Designing a minibinder against ureidoglycolate hydrolase

The target was ureidoglycolate hydrolase from Eubacteriales, possibly a single domain of it.

Target sequence: MSDGRKYGKFTDLFLEIQPEKTEPNEWQAQPYGYFKGEEDIPNSGYRMGFQVIKAPVVYEKEPHFHREEQYYIFLDHKLPDTFGFDAEIEFFMGEDPDDMEKIVITKPTVIRVPANMWHGPVNFKRVGRPVFLEDPLFAGRAGSIKRRFDADGKAYYIFDGGEN

Starting binder: DIDEAVIKILNFLARARDGDPETKKMFKEIFKDVKTDEDLIIKFAEILGFSDKDLEEILDDKGLRKFLMQEFKKFMKAAE

The two are predicted to dock like this:
């Protein structure tokens, strides 16, 4: 049974990923892709960026956490070696934003960041070959909880709805 | 909105840590009988005015309750 739409009766379960751009920069290959979860496909359980990091950058500069779990996936999809990797990434995570552990990544890696765990920055310290980054967040909306400091040096917390 | 509720809790705790000695003493007195993470969340809902929906959702989330209890303990210890 077909209703004439591109994917038939299942069309609402499909998203053709649209190329997105931001201001040109030295570290991000553009266009890039982004799955916006429920905004793109109703009732979706996650959202995720499809980015290629082509040069050193401090990605997600501020420590933050989500009430939901997130994964960070670092790959190098250059044929013929689908598991090649030529980068050094410093990933920070911990239970205390003032005392996080630095983890050095030099191979294809998946990181599970549990709900409510502080993480960031993600420092692409050296990029010999571009890194394919996917960062699924199991939430219906974008954003994270961040700690900021006022002029008197006192901490306060905000929800930052920004995208990567 | 649970994110707003969590932020209200964290900001309340930051005030306890950064407050003057009388404020810190008042916060310790308010929470002196809190024994479980559930008791803690109920107390925050009373003080900060959560909706019944938000309160129920936080209470149903064991991981979030544990996280908030850990933050509570860290902030109250630092407020000494």
């Amino acid at each position: 049974m077909s209703d004439g739409r591109k994917y038939g009766k299942f069309t609402d379960l499909f998203l053709e990923i649209q190329p997105e751009k931001t201001e040109p920069n030295e570290w991000q290959a553009q266009p890039y892709g982004y799955f916006k979860g429920e905004e793109d496909i109703p009732n979706s359980g996650y959202r995720m960026g499809f980015q290629v990091i082509k040069a050193p950058v401090v990605y997600e500069k501020e420590p933050h956490f989500h009430r939901e779990e997130q994964y960070y996936i670092f790959l190098d999809h250059k044929l013929p070696d689908t598991f090649g990797f030529d980068a050094e990434i410093e990933f920070f995570m911990g239970e205390d934003p003032d005392d996080m552990e630095k983890i050095v990544i030099t191979k294809p890696t998946v990181i599970r960041v549990p709900a409510n765990m502080w993480h960031g920055p993600v420092n692409f310290k050296r990029v010999g070959r571009p890194v394919f980054l996917e960062d699924p967040l199991f939430a219906g909306r974008a954003g994270s909880i961040k700690r900021r400091f006022d002029a008197d040096g006192k901490a306060y917390y905000i929800f930052d709805g920004g995208e990567n | 909105d649970i994110d707003e509720a969590v932020i209200k809790i964290l900001n309340f705790l930051a005030r306890a840590r950064d407050g003057d000695p009388e404020t810190k003493k008042m916060f310790k007195e308010i929470f002196k009988d809190v024994k479980t993470d559930e008791d803690l969340i109920i107390k925050f809902a009373e003080i900060l005015g959560f909706s019944d929906k938000d309160l129920e959702e936080i209470l149903d989330d064991k991981g979030l309750r544990k996280f908030l209890m850990q933050e509570f303990k860290k902030f109250m210890k630092a407020a000494e």

All structures and binding effects described here came from computer prediction, not from experiments.

1. The first design swapped K to A at position 25 of the binder, a helix 2 residue with no lasting hold on the target. Predicted binding was about the same. The alanine made no contact either, and the starting sequence remained the working design.

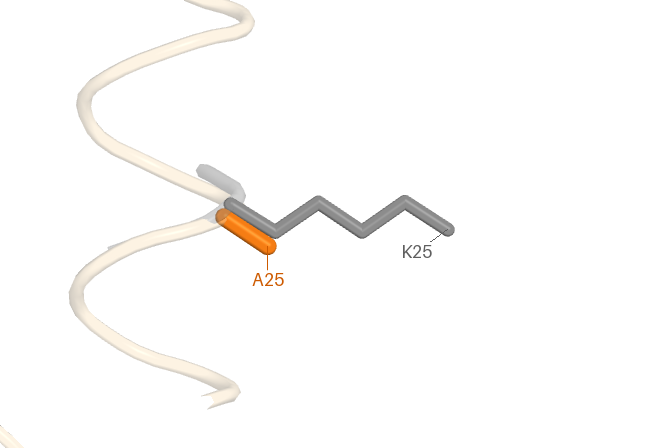
K to A at position 25, with no target residue near enough to draw; close-ups show old side chains in gray, new ones in orange and target residues in blue. Here and below, any dashes link polar atoms that lie close in one sampled model; the discussion ignores those that don't recur across predictions.

2. Four swaps came together: D to Y at position 3, A to Y at 14, E to Y at 71 and F to V at 75. D3 had formed salt bridges with the target's R67 and R141 and lain against its F159. A14 had grazed the target's A155 and Y157, E71 had brushed its E95, and F75 had rested on its Y157. The result was a large predicted loss. The binder could not be placed reliably, leaving lost charge pairing and crowding by the tyrosines as untested explanations.

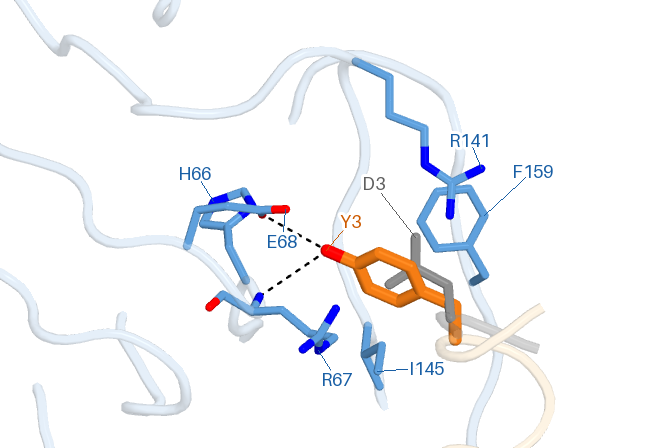
D to Y at position 3, with target residues including R67, R141 and F159.

3. This design combined D to P at position 3, D to K at 18, L to V at 64 and F to S at 75. Besides the D3 and F75 contacts just described, D18 had leaned on the target's K154, and L64 had skimmed its R67 and N116. It was far inferior by the score, again with no trustworthy placement. Both this design and the previous one removed D3 and F75, which suggested that one or both mattered.

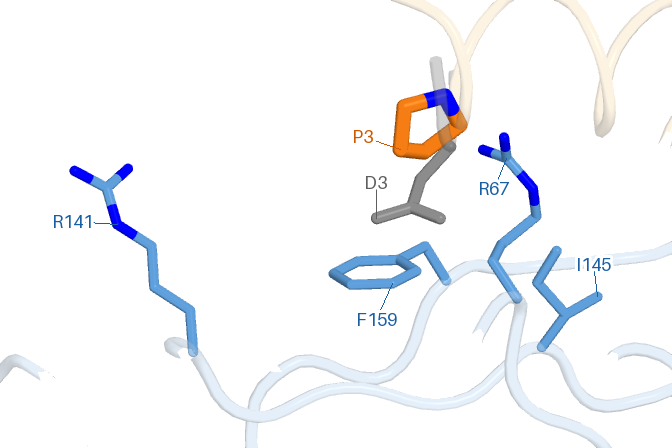
D to P at position 3, with the target's R67, R141, I145 and F159.

4. Next was R to K at position 17, where the helix 1 arginine had only brushed the target's A155. The score hardly moved. Lysine kept the positive charge but found no stable partner, and the swap was set aside.

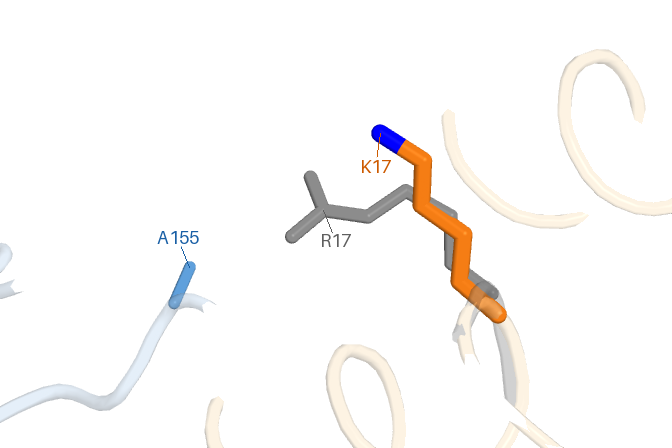
R to K at position 17, beside the target's A155.

5. The swap G to S at position 63 replaced a helix 5 glycine that had been in faint contact with the target's N116. There was no clear predicted gain or loss. Serine's hydroxyl allowed a hydrogen bond to that asparagine, but the working design stayed as it was.

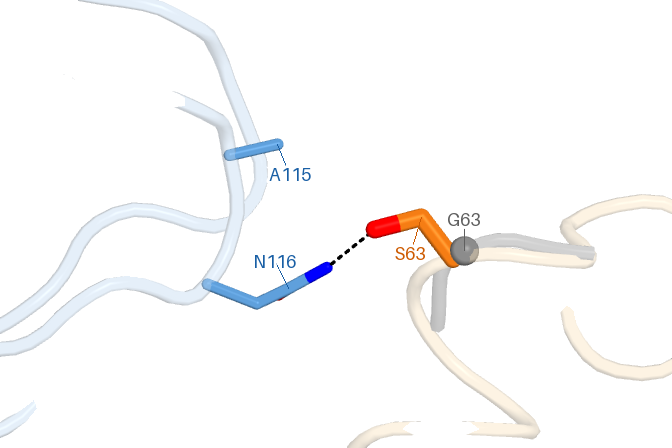
G to S at position 63, with the target's A115 and N116.

6. Here the swaps were D to N at position 1, D to S at 18, L to Y at 64 and K to L at 74. D1 had paired with the target's R141, D18 had touched its K154, L64 had grazed its R67 and N116, and K74 had hydrogen-bonded to its E95 backbone. The design was predicted to bind much worse. Y64 settled against the target's R67 and N116, and L74 against its D96, while N1 lost contact. The target's R67 traded the binder's D3 for E57 and D61, and the binder's V6 left the target's I145. The start of helix 1 may have loosened, though no single swap could be blamed.

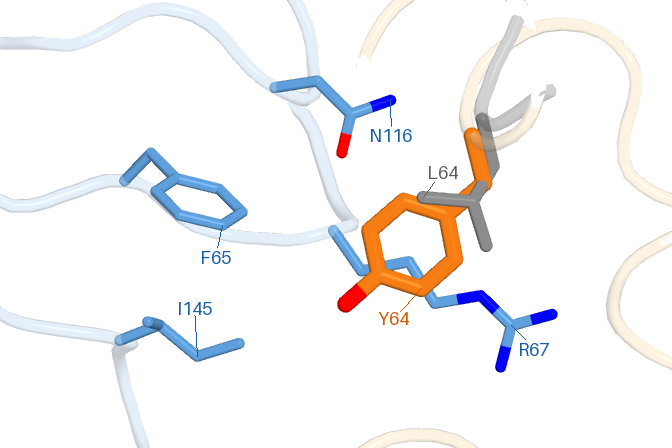
L to Y at position 64, with the target's F65, R67, N116 and I145.

7. Another set comprised I to V at position 7, N to D at 11, D to N at 18 and F to M at 67. I7 had nestled against the target's I145, I158 and F159, and N11 had lain along its Y156 and Y157, hydrogen-bonding to the latter's backbone. D18 had met the target's K154, and F67 its F65 and N116. A predicted loss followed. V7, N18 and M67 all still touched the target, but D11 lost the backbone bond. Aspartate lacks asparagine's hydrogen-donating amide, one plausible cause among several.

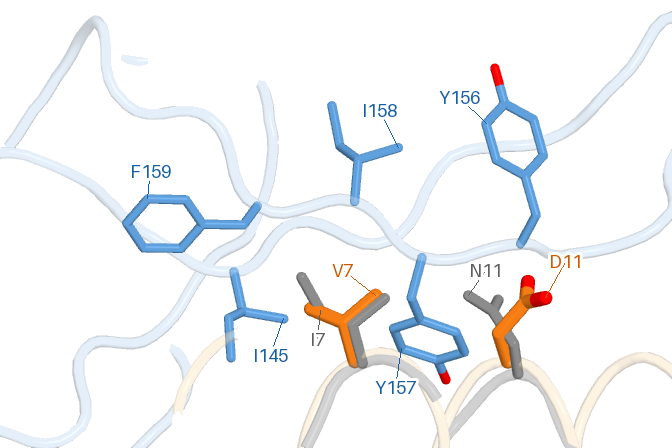
I to V at position 7 and N to D at 11, with the target's I145 and Y156 to F159.

8. This design made R to K at position 17, D to S at 18, F to M at 67 and E to M at 71. R17 and E71 had been only marginally in touch with the target's A155 and E95, respectively, while D18 had rested on its K154 and F67 on its F65 and N116. The combination was superior by the score and became the working design. K17 formed a salt bridge with the target's D98, and S18 stayed on its K154. M67 lay against the target's F65 and W118, and M71 against its D96, P97 and W118. The binder's D61 and L64 also engaged the target's N116. Flexible, nonpolar methionines probably suited the aromatic and proline rings, and removing E71 may have eased repulsion from an acidic loop, but the credit belonged to the set.

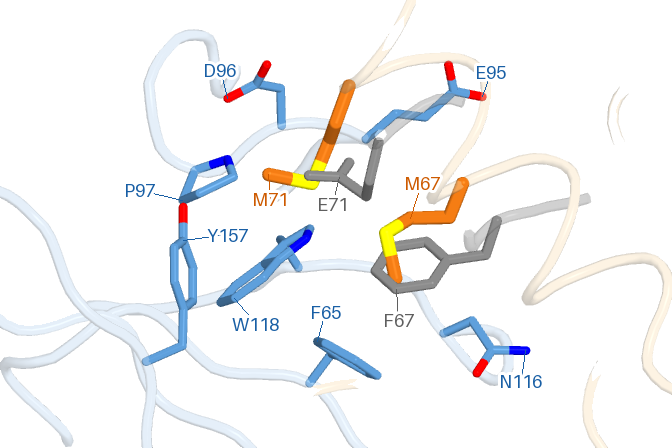
F to M at position 67 and E to M at 71, with target residues including F65, D96, P97 and W118.

9. The swap I to L at position 58 altered a helix 4 residue with no regular target contact. Predicted binding was essentially unchanged. The similar leucine stayed off the interface too, and was not kept.

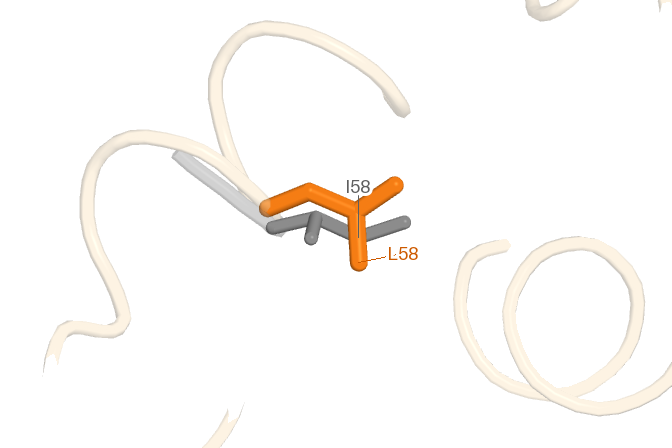
I to L at position 58, with no target residue near enough to draw.

10. Then came A to E at position 14, where alanine now sat against the target's Y157. This design was predicted to bind worse. Glutamate hydrogen-bonded to that tyrosine and touched the target's A155, but the binder's S18 lost the target's K154 and M71 lost its D96. The larger, charged side chain may have nudged neighboring contacts apart.

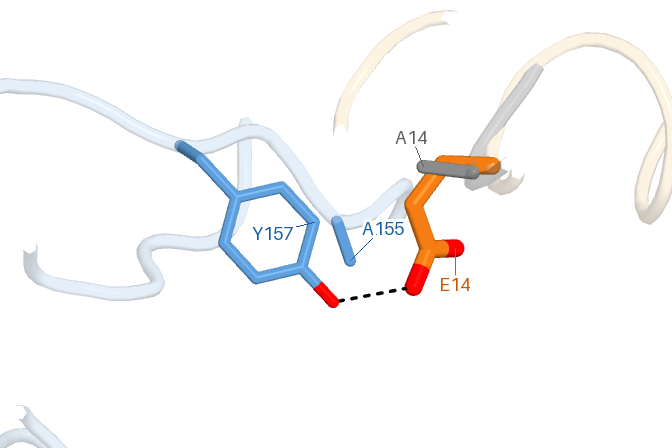
A to E at position 14, with the target's A155 and Y157.

11. The swap D to Q at position 61 changed a loop residue that had hydrogen-bonded to the target's N116. The design came out about level by the score and was dropped. Glutamine lost the bond and merely grazed the target's R67, suggesting that the bond contributed little here.

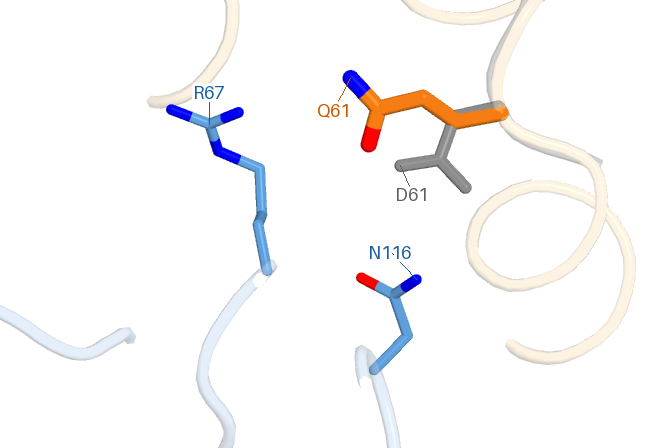
D to Q at position 61, with the target's R67 and N116.

12. The next swap was L to E at position 10, whose leucine had pressed against the target's Y157. It brought a large predicted loss. Glutamate still touched the tyrosine, but the binder's M71 moved onto it as well, abandoning the target's D96, P97 and W118. Putting a charge in these nonpolar surroundings was probably costly.

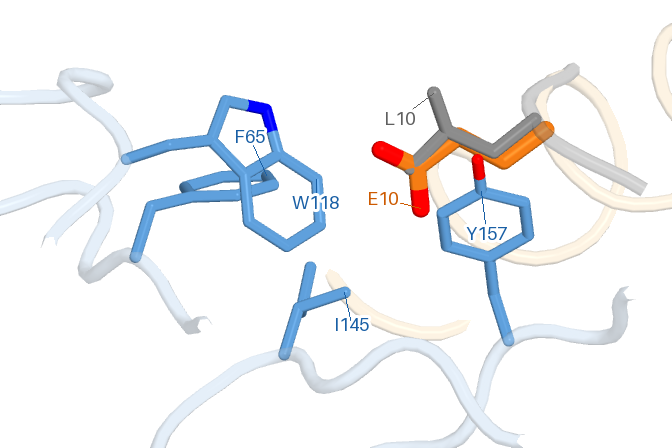
L to E at position 10, with the target's F65, W118, I145 and Y157.

13. The same leucine on the target's Y157 was swapped again, L to V at position 10. This design was also far inferior by the score. Valine kept the contact, and the binder's M71 again reached the tyrosine, so contacts alone did not explain the drop. Being nonpolar was evidently insufficient; leucine's length and shape, and its greater ease in a helix, may have mattered.

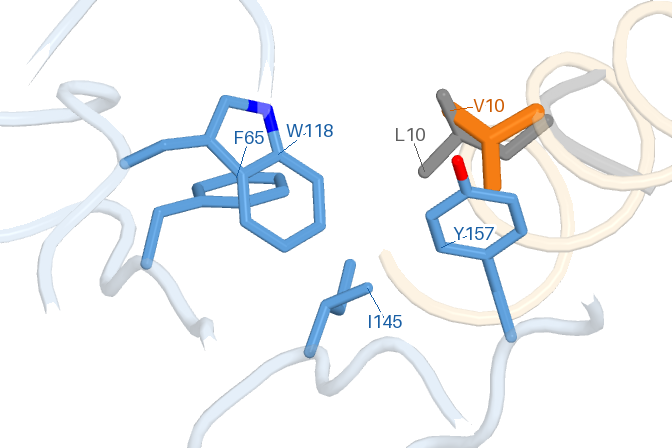
L to V at position 10, with the target's F65, W118, I145 and Y157.

14. This design joined I to V at position 2, A to D at 14, M to R at 71 and K to W at 74. I2 had touched the target's R67, A14 its Y157, M71 its D96, P97 and W118, and K74 its D96. It was predicted to bind worse. V2 kept its contact, D14 hydrogen-bonded to the target's Y157, and W74 lay on its D98. R71 formed salt bridges with the target's D96 and D98, but left its W118 and came near its like-charged R147. As with glutamate at 14, the binder's S18 lost the target's K154. The new polar bonds perhaps failed to repay the disturbed packing.

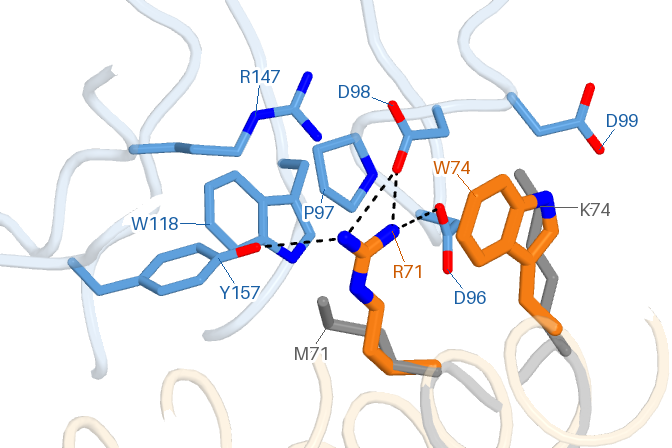
M to R at position 71 and K to W at 74, with target residues including D96, D98, W118 and R147.

15. The swap G to S at position 63 returned, now in the methionine-bearing working design, where glycine still only brushed the target's N116. The outcome was a predicted gain, and this became the working design. Serine hydrogen-bonded to the asparagine as before, but this time the binder's D61 also gained a salt bridge with the target's R67. The swap's value apparently depended on its surroundings, perhaps because it helped seat the nearby loop.

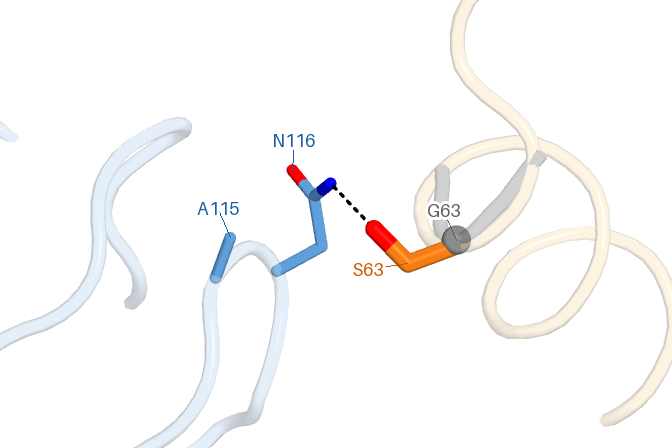
G to S at position 63, beside the target's A115 and N116.

16. The swaps here were L to I at position 10, K to Y at 17, M to N at 67 and Q to N at 70. L10 had contacted the target's F65 and Y157, K17 had paired with its D98, M67 had covered its F65 and W118, and Q70 had touched its E95. Predicted binding was much worse. I10 kept leucine's partners, while N67 and N70 hydrogen-bonded to the target's N116 backbone and E95, respectively. However, Y17 lost the salt bridge, N67 left the target's W118, and the binder's M71 slid from the target's D96 and P97 to its Y157. That move echoed the other position 10 swaps, though isoleucine's share of the loss was unknown.

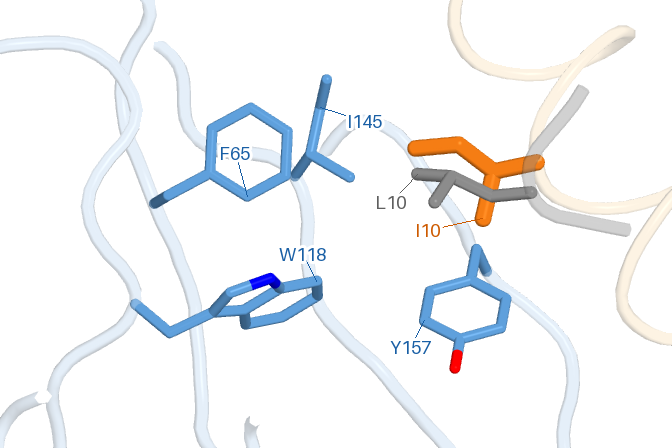
L to I at position 10, with the target's F65, W118, I145 and Y157.

17. The swap I to V at position 2 shortened a side chain that had leaned on the target's R67. The score showed no real difference. Valine held the same contact, so the extra carbon seemed dispensable, and the swap was not adopted.

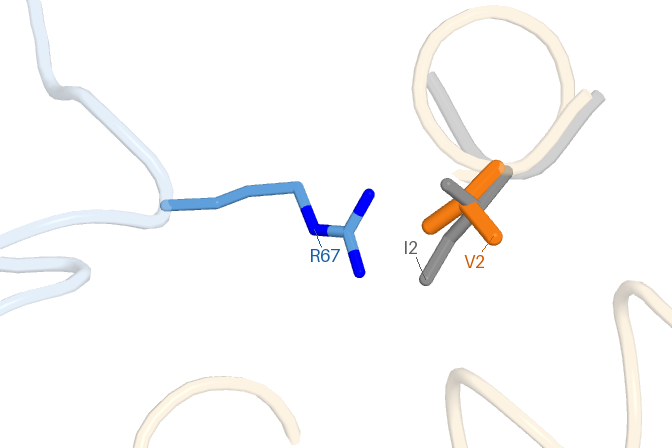
I to V at position 2, beside the target's R67.

Design 15 was the best overall, carrying K17, S18, S63, M67 and M71. It was superior to the start by the score, with a confidently predicted interface.

Final binder: DIDEAVIKILNFLARAKSGDPETKKMFKEIFKDVKTDEDLIIKFAEILGFSDKDLEEILDDKSLRKMLMQMFKKFMKAAE

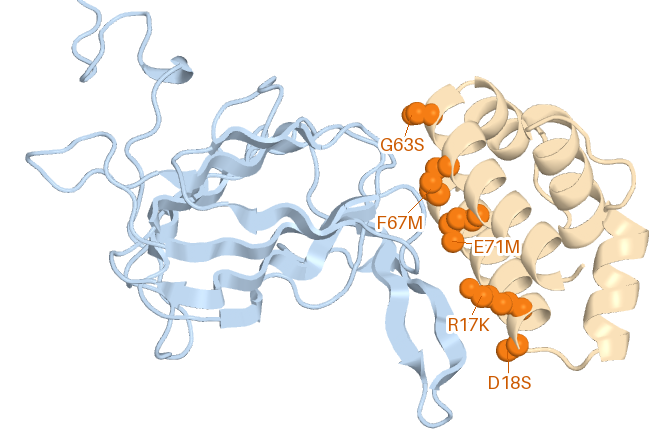
The final complex, with the target pale blue, the binder pale orange and side chains changed from the start as orange spheres.

The predictions favored a nonpolar center built from the binder's helices 1 and 5. Leucine at 10, against the target's F65 and Y157, was the clearest preference. Around it, V6 and I7 covered the target's I145, with I7 extending to its I158 and F159, and a small alanine at 14 suited its Y157. Methionines at 67 and 71, favored as part of a set, met the target's W118 and neighboring surface.

Polar side chains completed the modelled interface: the binder's N11 on the target's Y157 backbone, S63 on its N116, acidic D3 and D61 on its R141 and R67, and K17 and K74 on its D98 and D99. Of these, only S63 was shown to help on its own, and only in one background. The predictions argued against charged or beta-branched residues at 10, acids at 14 and, more tentatively, replacing D3 and F75 together or trading the methionines' packing for extra polar bonds.